# Mutating a minibinder against Pseudomonas acetolactate synthase

The target is acetolactate synthase from Pseudomonas.

Target sequence: MRYLIRAEIDADILCRLLNQFALQGHVPAEVESSRREDWLDIALRVNTLPRYRAEVIAQRMRGMVSVCSVDLHVQGAETVLSAT

Starting minibinder sequence: MSEEEEYEEAFREASRKVLDNIPEIYRRRGIEGVVQKFELIAGFAVRNLEMEFLDGFYREFRRRIERFPGELARRVEEAYRRYRRLAEEKAAQ

This is the structural model for those sequences.
């Protein structure tokens, strides 16, 4: 599963997002942050997380002040056997 | 707790955080930021056909922004009407 997150440039937003997984006892397989002019594009990949837990985490992200959008993609529907 | 119950609780928690943080969102991102956060929650409510929740969320949101400039209330009302209509259209399918 993969999260696509757009957030305001905020010193602690990436840490706060990652903490959502730590609180659930999960470790993202990949973390990517790309700084744009006025926002951050953040991609998180999680391999061992049940879908309903992934959705719960996405909802919690949507409640964060600095988070503008969260899109959750199930890898089985998007990419199968991808090298990434 | 069932998967659906846990999901709904997270949704309500996110909604509550948005409502409680309206002053901070406004201070950091202005009217546009507050409207964007309203739309984020409203859009998700529409996707799940949670019309009762959407109506309650809007009512509470309006109460929380009473002290803010009237343009904010107008923008939020416009967004609510749009999302409410989308929910009605989706439910009729």
């Amino acid at each position: 599963m993969r999260y696509l997150i757009r957030a305001e440039i905020d010193a602690d937003i990436l840490c706060r997002l990652l903490n959502q997984f730590a609180l659930q006892g999960h470790v993202p397989a990949e973390v990517e942050s790309s700084r744009r002019e006025d926002w951050l594009d953040i991609a998180l990949r999680v391999n061992t997380l049940p879908r309903y837990r992934a959705e719960v985490i996405a909802q919690r992200m949507r409640g964060m002040v600095s988070v503008c959008s969260v899109d959750l993609h199930v890898q089985g529907a998007e990419t199968v056997l991808s090298a990434t | 707790m069932s998967e659906e119950e846990e999901y709904e609780e997270a949704f309500r928690e996110a909604s509550r955080k948005v409502l409680d943080n309206i002053p901070e969102i406004y201070r950091r991102r202005g009217i546009e930021g507050v409207v964007q956060k309203f739309e984020l929650i409203a859009g998700f409510a529409v996707r799940n056909l949670e019309m009762e929740f959407l109506d309650g969320f809007y009512r509470e949101f309006r109460r929380r922004i009473e002290r803010f400039p009237g343009e904010l209330a107008r923008r939020v009302e416009e967004a609510y009407r749009r999302y409410r209509r989308l929910a009605e259209e989706k439910a009729a399918q």

All structures and binding outcomes here are computed predictions, not measurements.

## 1. Arg28 and Lys37

If we mutate the binder's arginine 28 to glutamate and lysine 37 to alanine, what we see is far looser predicted binding. In the starting design, Arg28 on helix 1 forms salt bridges with target Glu8 and Asp10, rests against Val65 and hydrogen bonds to Ser66. Binder Lys37, on helix 2, hydrogen bonds to the target backbone at Arg62, Met64 and Val67.

The variant has no reliable bound structure. Putting an acid beside acids could explain that, as could removing the lysine's amine, and this pair cannot separate the two. The starting design remains the baseline.

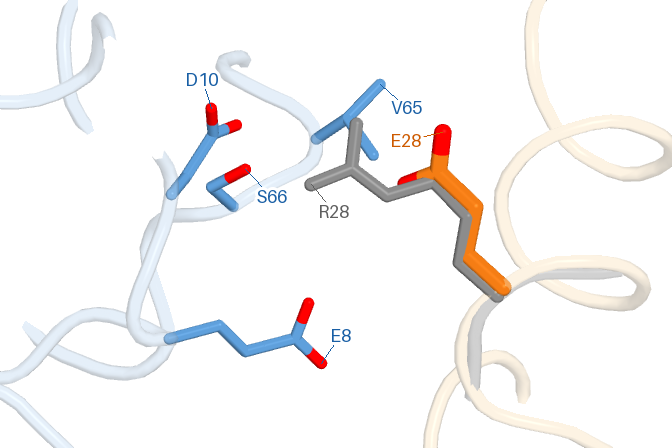
Arginine 28 (old side chain, gray) to glutamate (new, orange), with the variant laid onto the earlier design's pose and target Glu8, Asp10, Val65 and Ser66 in blue. Dashes in these pictures mark polar contacts in a single prediction; the description keeps to bonds found in a majority of the models.

## 2. Glu13

The predicted effect of mutating glutamate 13 to aspartate is about neutral. This helix 1 residue forms a salt bridge with target Arg60 both before and after, and binder Ala10 picks up a contact with target Gln59. The shorter acid still reaches its partner, which probably explains the tolerance. The baseline keeps Glu13.

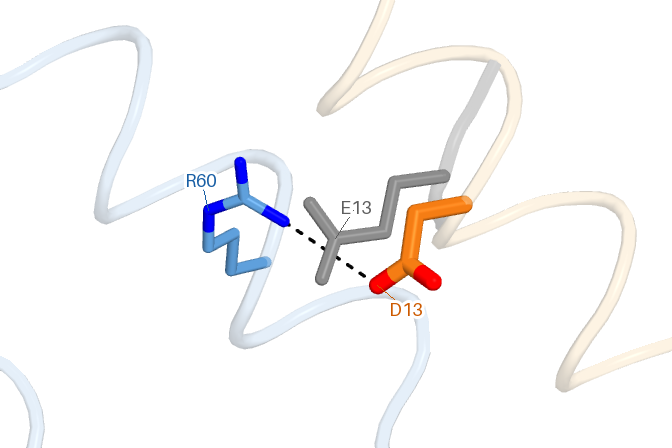
Glutamate 13 to aspartate, shown with target Arg60.

## 3. Glu3 and Phe44

As a result of mutating glutamate 3 to arginine and phenylalanine 44 to arginine, predicted affinity increases. Near the start of helix 1, Arg3 lies against target Tyr52 as the glutamate did. On helix 2, Phe44 touched target Gln59 and Arg62, while Arg44 keeps only Arg62 and brings like charges together. Binder Ala10 gains a contact with target Gln59.

These contacts do not clearly explain the gain, and neither mutation can be credited alone. Both carry forward into the new baseline.

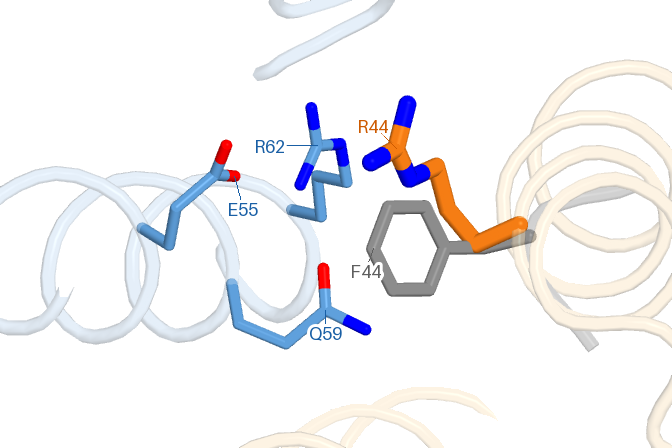
Phenylalanine 44 to arginine, shown with target Glu55, Gln59 and Arg62.

## 4. Glu66

If we mutate glutamate 66 to alanine, predicted binding stays about level. This binder residue sits in a loop and makes no lasting contact with the target in either form, so removing its charge probably matters little to the interface. The mutation is not kept.

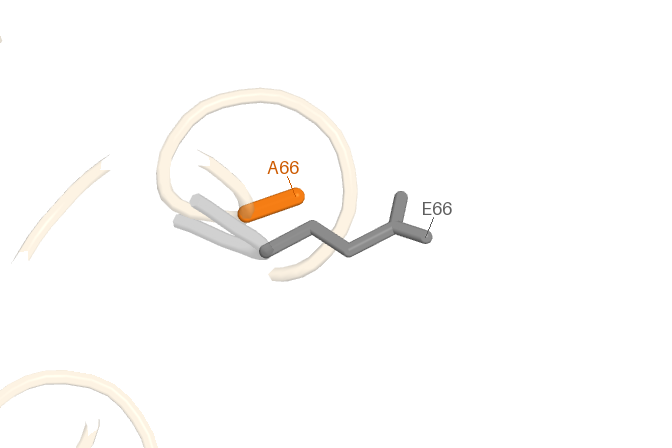
Glutamate 66 to alanine, with no target residue near enough to draw.

## 5. Lys37

The effect of mutating lysine 37 to glutamate on predicted binding is strongly negative. The baseline lysine donates hydrogen bonds to the backbone of target Arg62, Met64 and Val67, whereas the variant cannot be placed on the target with confidence.

Backbone carbonyl oxygens suit a positively charged amine, while a carboxylate has no hydrogen to offer and tends to repel them. Since this mutation comes alone, it points to Lys37 as a likely anchor. The baseline stays.

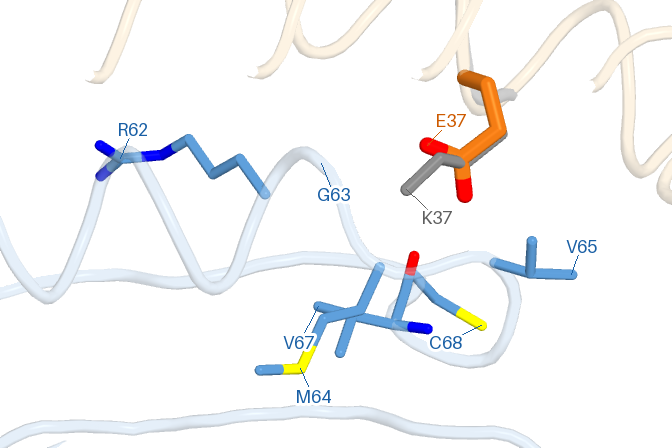
Lysine 37 to glutamate, laid onto the earlier design's pose, with target Arg62, Gly63, Met64, Val65, Val67 and Cys68.

## 6. Leu40

As a result of mutating leucine 40 to proline, computed affinity decreases. Leu40 on helix 2 nestles against target Arg62 and Ser69, but proline only grazes Arg62. Binder Ala10, Glu24 and Arg44 also lose their packing against target Gln59, Val65 and Arg62, respectively, although binder Arg28 gains some against target Glu8.

Proline has less reach and lacks the backbone hydrogen that a helix needs, so it may both leave a gap and distort helix 2. Leu40 is retained.

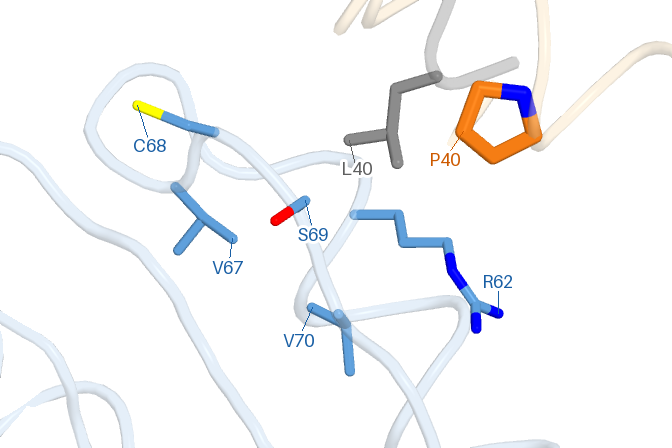
Leucine 40 to proline, shown with target Arg62, Val67, Cys68, Ser69 and Val70.

## 7. Lys17 and Leu40

If we mutate lysine 17 to alanine and leucine 40 to isoleucine, we see much looser binding in the prediction. In the baseline, Lys17 on helix 1 lies over target Gly63, and Leu40 meets target Arg62 and Ser69. No dependable complex emerges for the variant.

Alanine may be too short to cover the glycine, and isoleucine branches near the backbone, which alters its fit and suits a helix less well. Either or both could be responsible, and neither is kept.

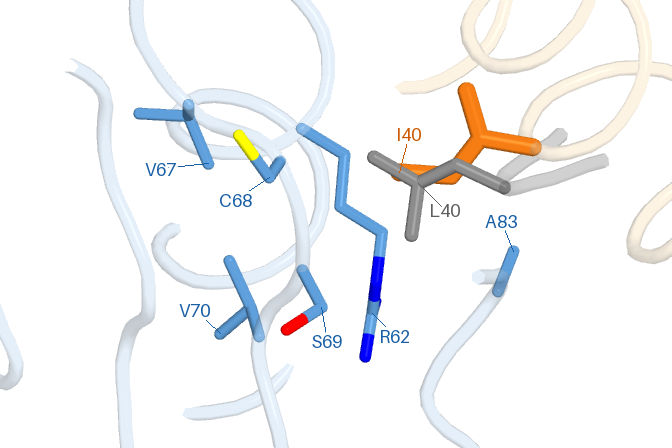
Leucine 40 to isoleucine, shown with target Arg62, Val67, Cys68, Ser69, Val70 and Ala83.

## 8. Lys17

The predicted effect of mutating lysine 17 to tyrosine is strongly negative. Lysine rests on target Gly63, but with tyrosine the binder's position becomes uncertain. Glycine has no side chain, so a partner here lies directly against the target's backbone. A flexible lysine can bend aside, whereas a rigid ring may hold the two proteins apart. The baseline is unchanged.

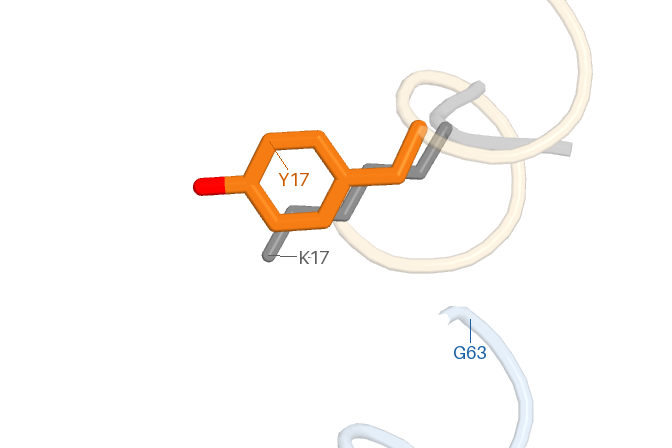
Lysine 17 to tyrosine, shown with target Gly63.

## 9. Ile25 and Arg44

As a result of mutating isoleucine 25 to tryptophan and arginine 44 to serine, predicted affinity falls sharply. Ile25 on helix 1 touches target Val65, while tryptophan spreads across Glu8, Val65, Ser66 and Cys68 and hydrogen bonds to the Val65 backbone. Binder Ser44 trades contact with target Arg62 for a hydrogen bond to Gln59, and binder Tyr7 reaches target Val56.

However, binder Arg28 loses its salt bridge to target Asp10, and both it and binder Glu24 come away from target Val65. The bulky ring may crowd its neighbours, though the serine could also be at fault. New contacts evidently do not guarantee a better prediction, and both mutations are dropped.

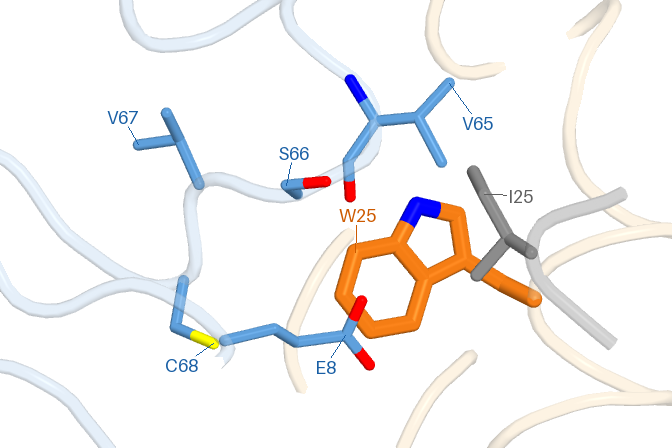
Isoleucine 25 to tryptophan, shown with target Glu8, Val65, Ser66, Val67 and Cys68.

## 10. Val18 and Arg44

If we mutate valine 18 to glutamate and arginine 44 to glutamate, modelled binding is far looser. Val18 on helix 1 only brushes target Arg62 and Gly63, and binder Arg44 sits against that same arginine.

Acids might seem a good match for it, yet the variant settles into no trustworthy arrangement. One possibility is that Glu18 becomes partly buried without forming a salt bridge, but the two mutations cannot be told apart here. The baseline stands.

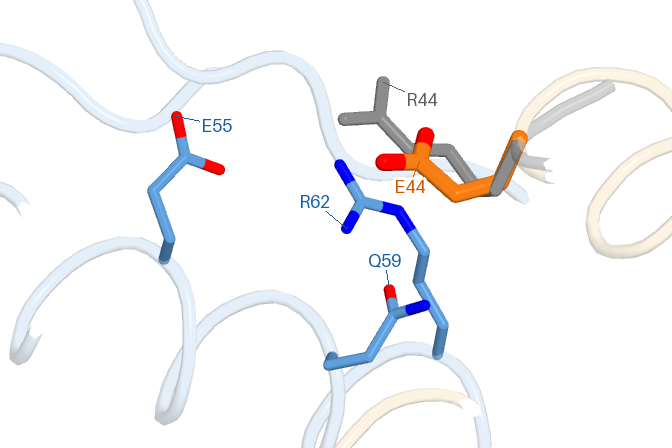
Arginine 44 to glutamate, laid onto the earlier design's pose, with target Glu55, Gln59 and Arg62.

## 11. Arg28

The effect of mutating arginine 28 to leucine on computed binding is strongly negative. Arginine engages target Glu8, Asp10, Val65 and Ser66, and without it no reliable complex is predicted. Leucine could in principle still cover the valine, but it can neither pair with the acids nor hydrogen bond to the serine. That suggests the charged tip is what matters, and Arg28 stays.

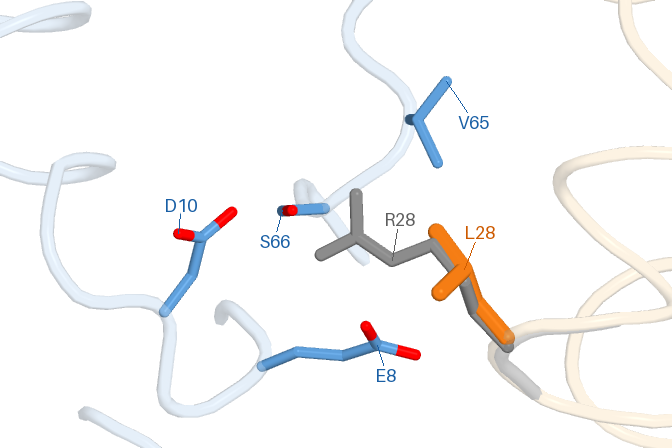
Arginine 28 to leucine, laid onto the earlier design's pose, with target Glu8, Asp10, Val65 and Ser66.

## 12. Arg28 and Leu40

As a result of mutating arginine 28 to histidine and leucine 40 to tyrosine, expected affinity drops steeply. The variant's placement is too uncertain to read contacts from. Histidine is shorter than arginine and mostly neutral, so it probably cannot replace the salt bridges to target Glu8 and Asp10. Tyrosine may also overfill the leucine's space beside target Arg62 and Ser69. Their separate effects are unknown, and neither carries forward.

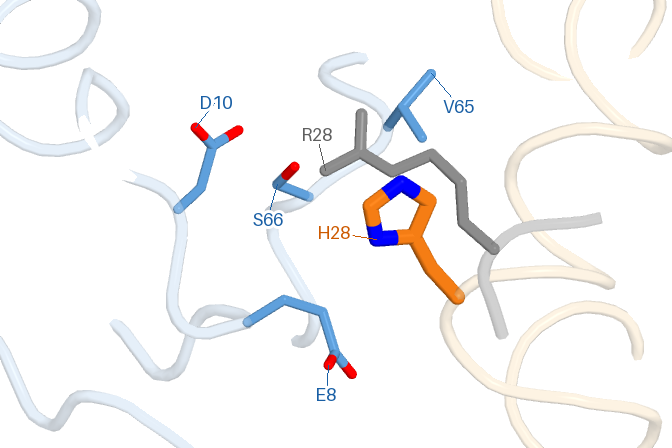
Arginine 28 to histidine, shown with target Glu8, Asp10, Val65 and Ser66.

## 13. Asn21

If we mutate asparagine 21 to tyrosine, what we see is looser predicted binding. Both side chains reach from helix 1 to target Val65. Elsewhere, binder Arg28 gains packing against target Glu8, while binder Ala10 loses touch with target Gln59. These small shifts do not clearly explain the loss, although the larger ring may nudge the helix. The baseline keeps Asn21.

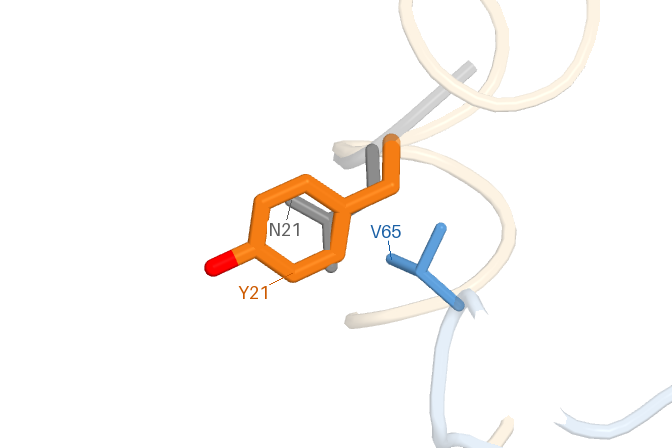
Asparagine 21 to tyrosine, shown with target Val65.

## 14. Tyr7 and Gln36

The predicted effect of mutating tyrosine 7 to methionine and glutamine 36 to phenylalanine is strongly negative. In the baseline, Tyr7 on helix 1 leans on target Glu55, and Gln36 on helix 2 meets target Cys68. The variant yields no convincing bound structure. One mutation removes a ring and the other puts a ring in place of a flexible amide, so either could spoil the fit. Both are discarded.

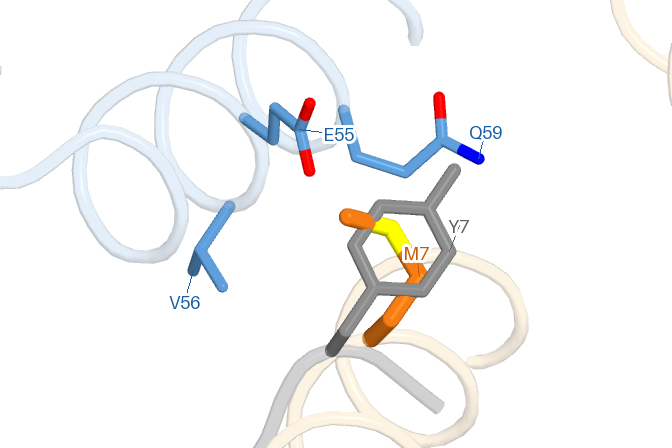
Tyrosine 7 to methionine, shown with target Glu55, Val56 and Gln59.

## 15. Lys17

As a result of mutating lysine 17 to asparagine, predicted affinity increases. Asparagine keeps the contact with target Gly63. Binder Tyr7 and Arg28 gain packing against target Val56 and Glu8, respectively, while binder Glu24 leaves target Val65.

A compact polar side chain may cover the glycine while letting helix 1 settle more snugly. That would fit the poor showing of bulky tyrosine, while alanine, tried only alongside another mutation, remains hard to judge. This variant becomes the baseline.

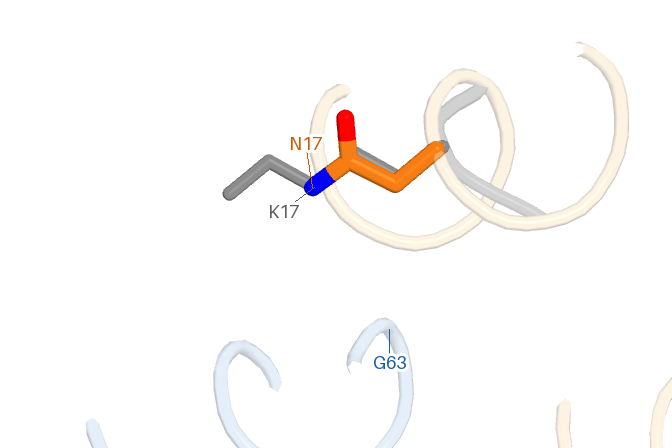
Lysine 17 to asparagine, shown with target Gly63.

## 16. Ile41

If we mutate isoleucine 41 to leucine, predicted binding holds roughly steady. Ile41 on helix 2 makes only glancing contact with target Gln59 and Arg62, and leucine just brushes Arg62. Exchanging hydrophobic side chains of the same size probably changes little at such a light contact. The baseline keeps Ile41.

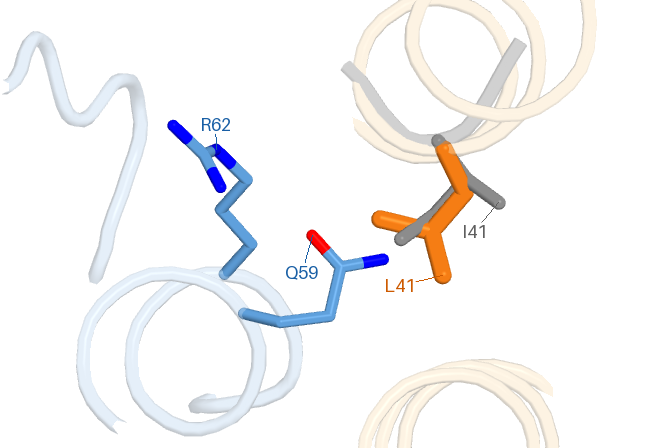
Isoleucine 41 to leucine, shown with target Gln59 and Arg62.

## 17. Arg44

The effect of mutating arginine 44 to phenylalanine, its starting residue, on predicted binding is positive. In the current baseline, Arg44 forms a salt bridge with target Glu55 but also presses against the positive Arg62. Phenylalanine lies against target Gln59 instead. Binder Tyr7 gains target Tyr52, and binder Arg29 and Leu40 both gain target Cys68. In exchange, binder Glu6 and Phe11 leave target Val56 and Gln59, respectively, and binder Arg28 loses its salt bridge to target Asp10.

Relief of charge repulsion, along with the new packing, may outweigh those losses. The result also hints that Arg3 drove the gain in variant 3, though it was never tried alone and position 17 has changed since. Phe44 is kept.

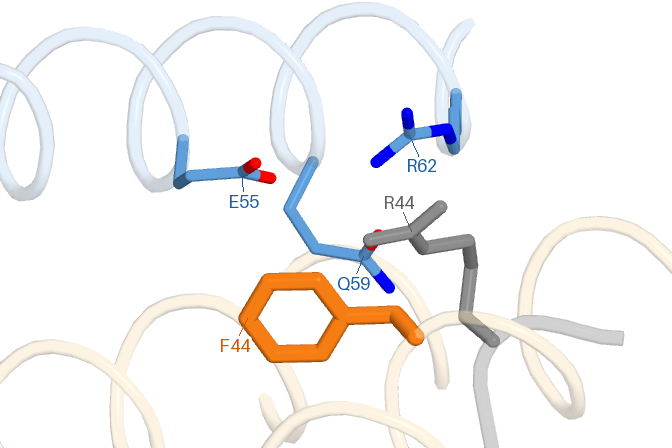
Arginine 44 to phenylalanine, shown with target Glu55, Gln59 and Arg62.

## The final design and what the predictions favor

The best design overall is variant 17: MSREEEYEEAFREASRNVLDNIPEIYRRRGIEGVVQKFELIAGFAVRNLEMEFLDGFYREFRRRIERFPGELARRVEEAYRRYRRLAEEKAAQ

It differs from the start by glutamate 3 to arginine and lysine 17 to asparagine. It is predicted to bind far better, with a confidently modelled interface.

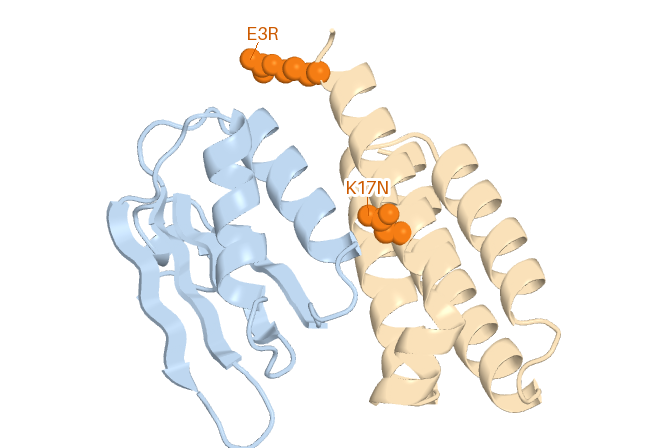
The whole final complex, with the target in pale blue, the binder in pale orange and side chains that differ from the start as orange spheres.

The predictions most clearly favor two positive residues on the binder: a lysine at 37 to hydrogen bond with the backbone of target Arg62, Met64 and Val67, and an arginine at 28 to engage target Glu8, Val65 and Ser66. Binder Arg29 also pairs with target Glu8, while binder acids at 6 and 13 meet target Arg53 and Arg60. Either glutamate or aspartate serves at 13.

Around these, the predictions favor a compact asparagine at 17 over target Gly63, modestly sized side chains at 21 and 25 against target Val65, and leucine at 40 against target Arg62, Cys68 and Ser69. With Arg3 and Asn17 in place, they prefer phenylalanine to arginine at 44, beside target Gln59. Binder position 41 tolerates leucine, and loop position 66 tolerates alanine.

They disfavor removing the charge at 28, reversing it at 37, putting proline at 40 and placing tyrosine at 17 or 21. Large rings at 25, 36 and 40 and acids at 18 and 44 also look risky, though that evidence comes only from paired mutations.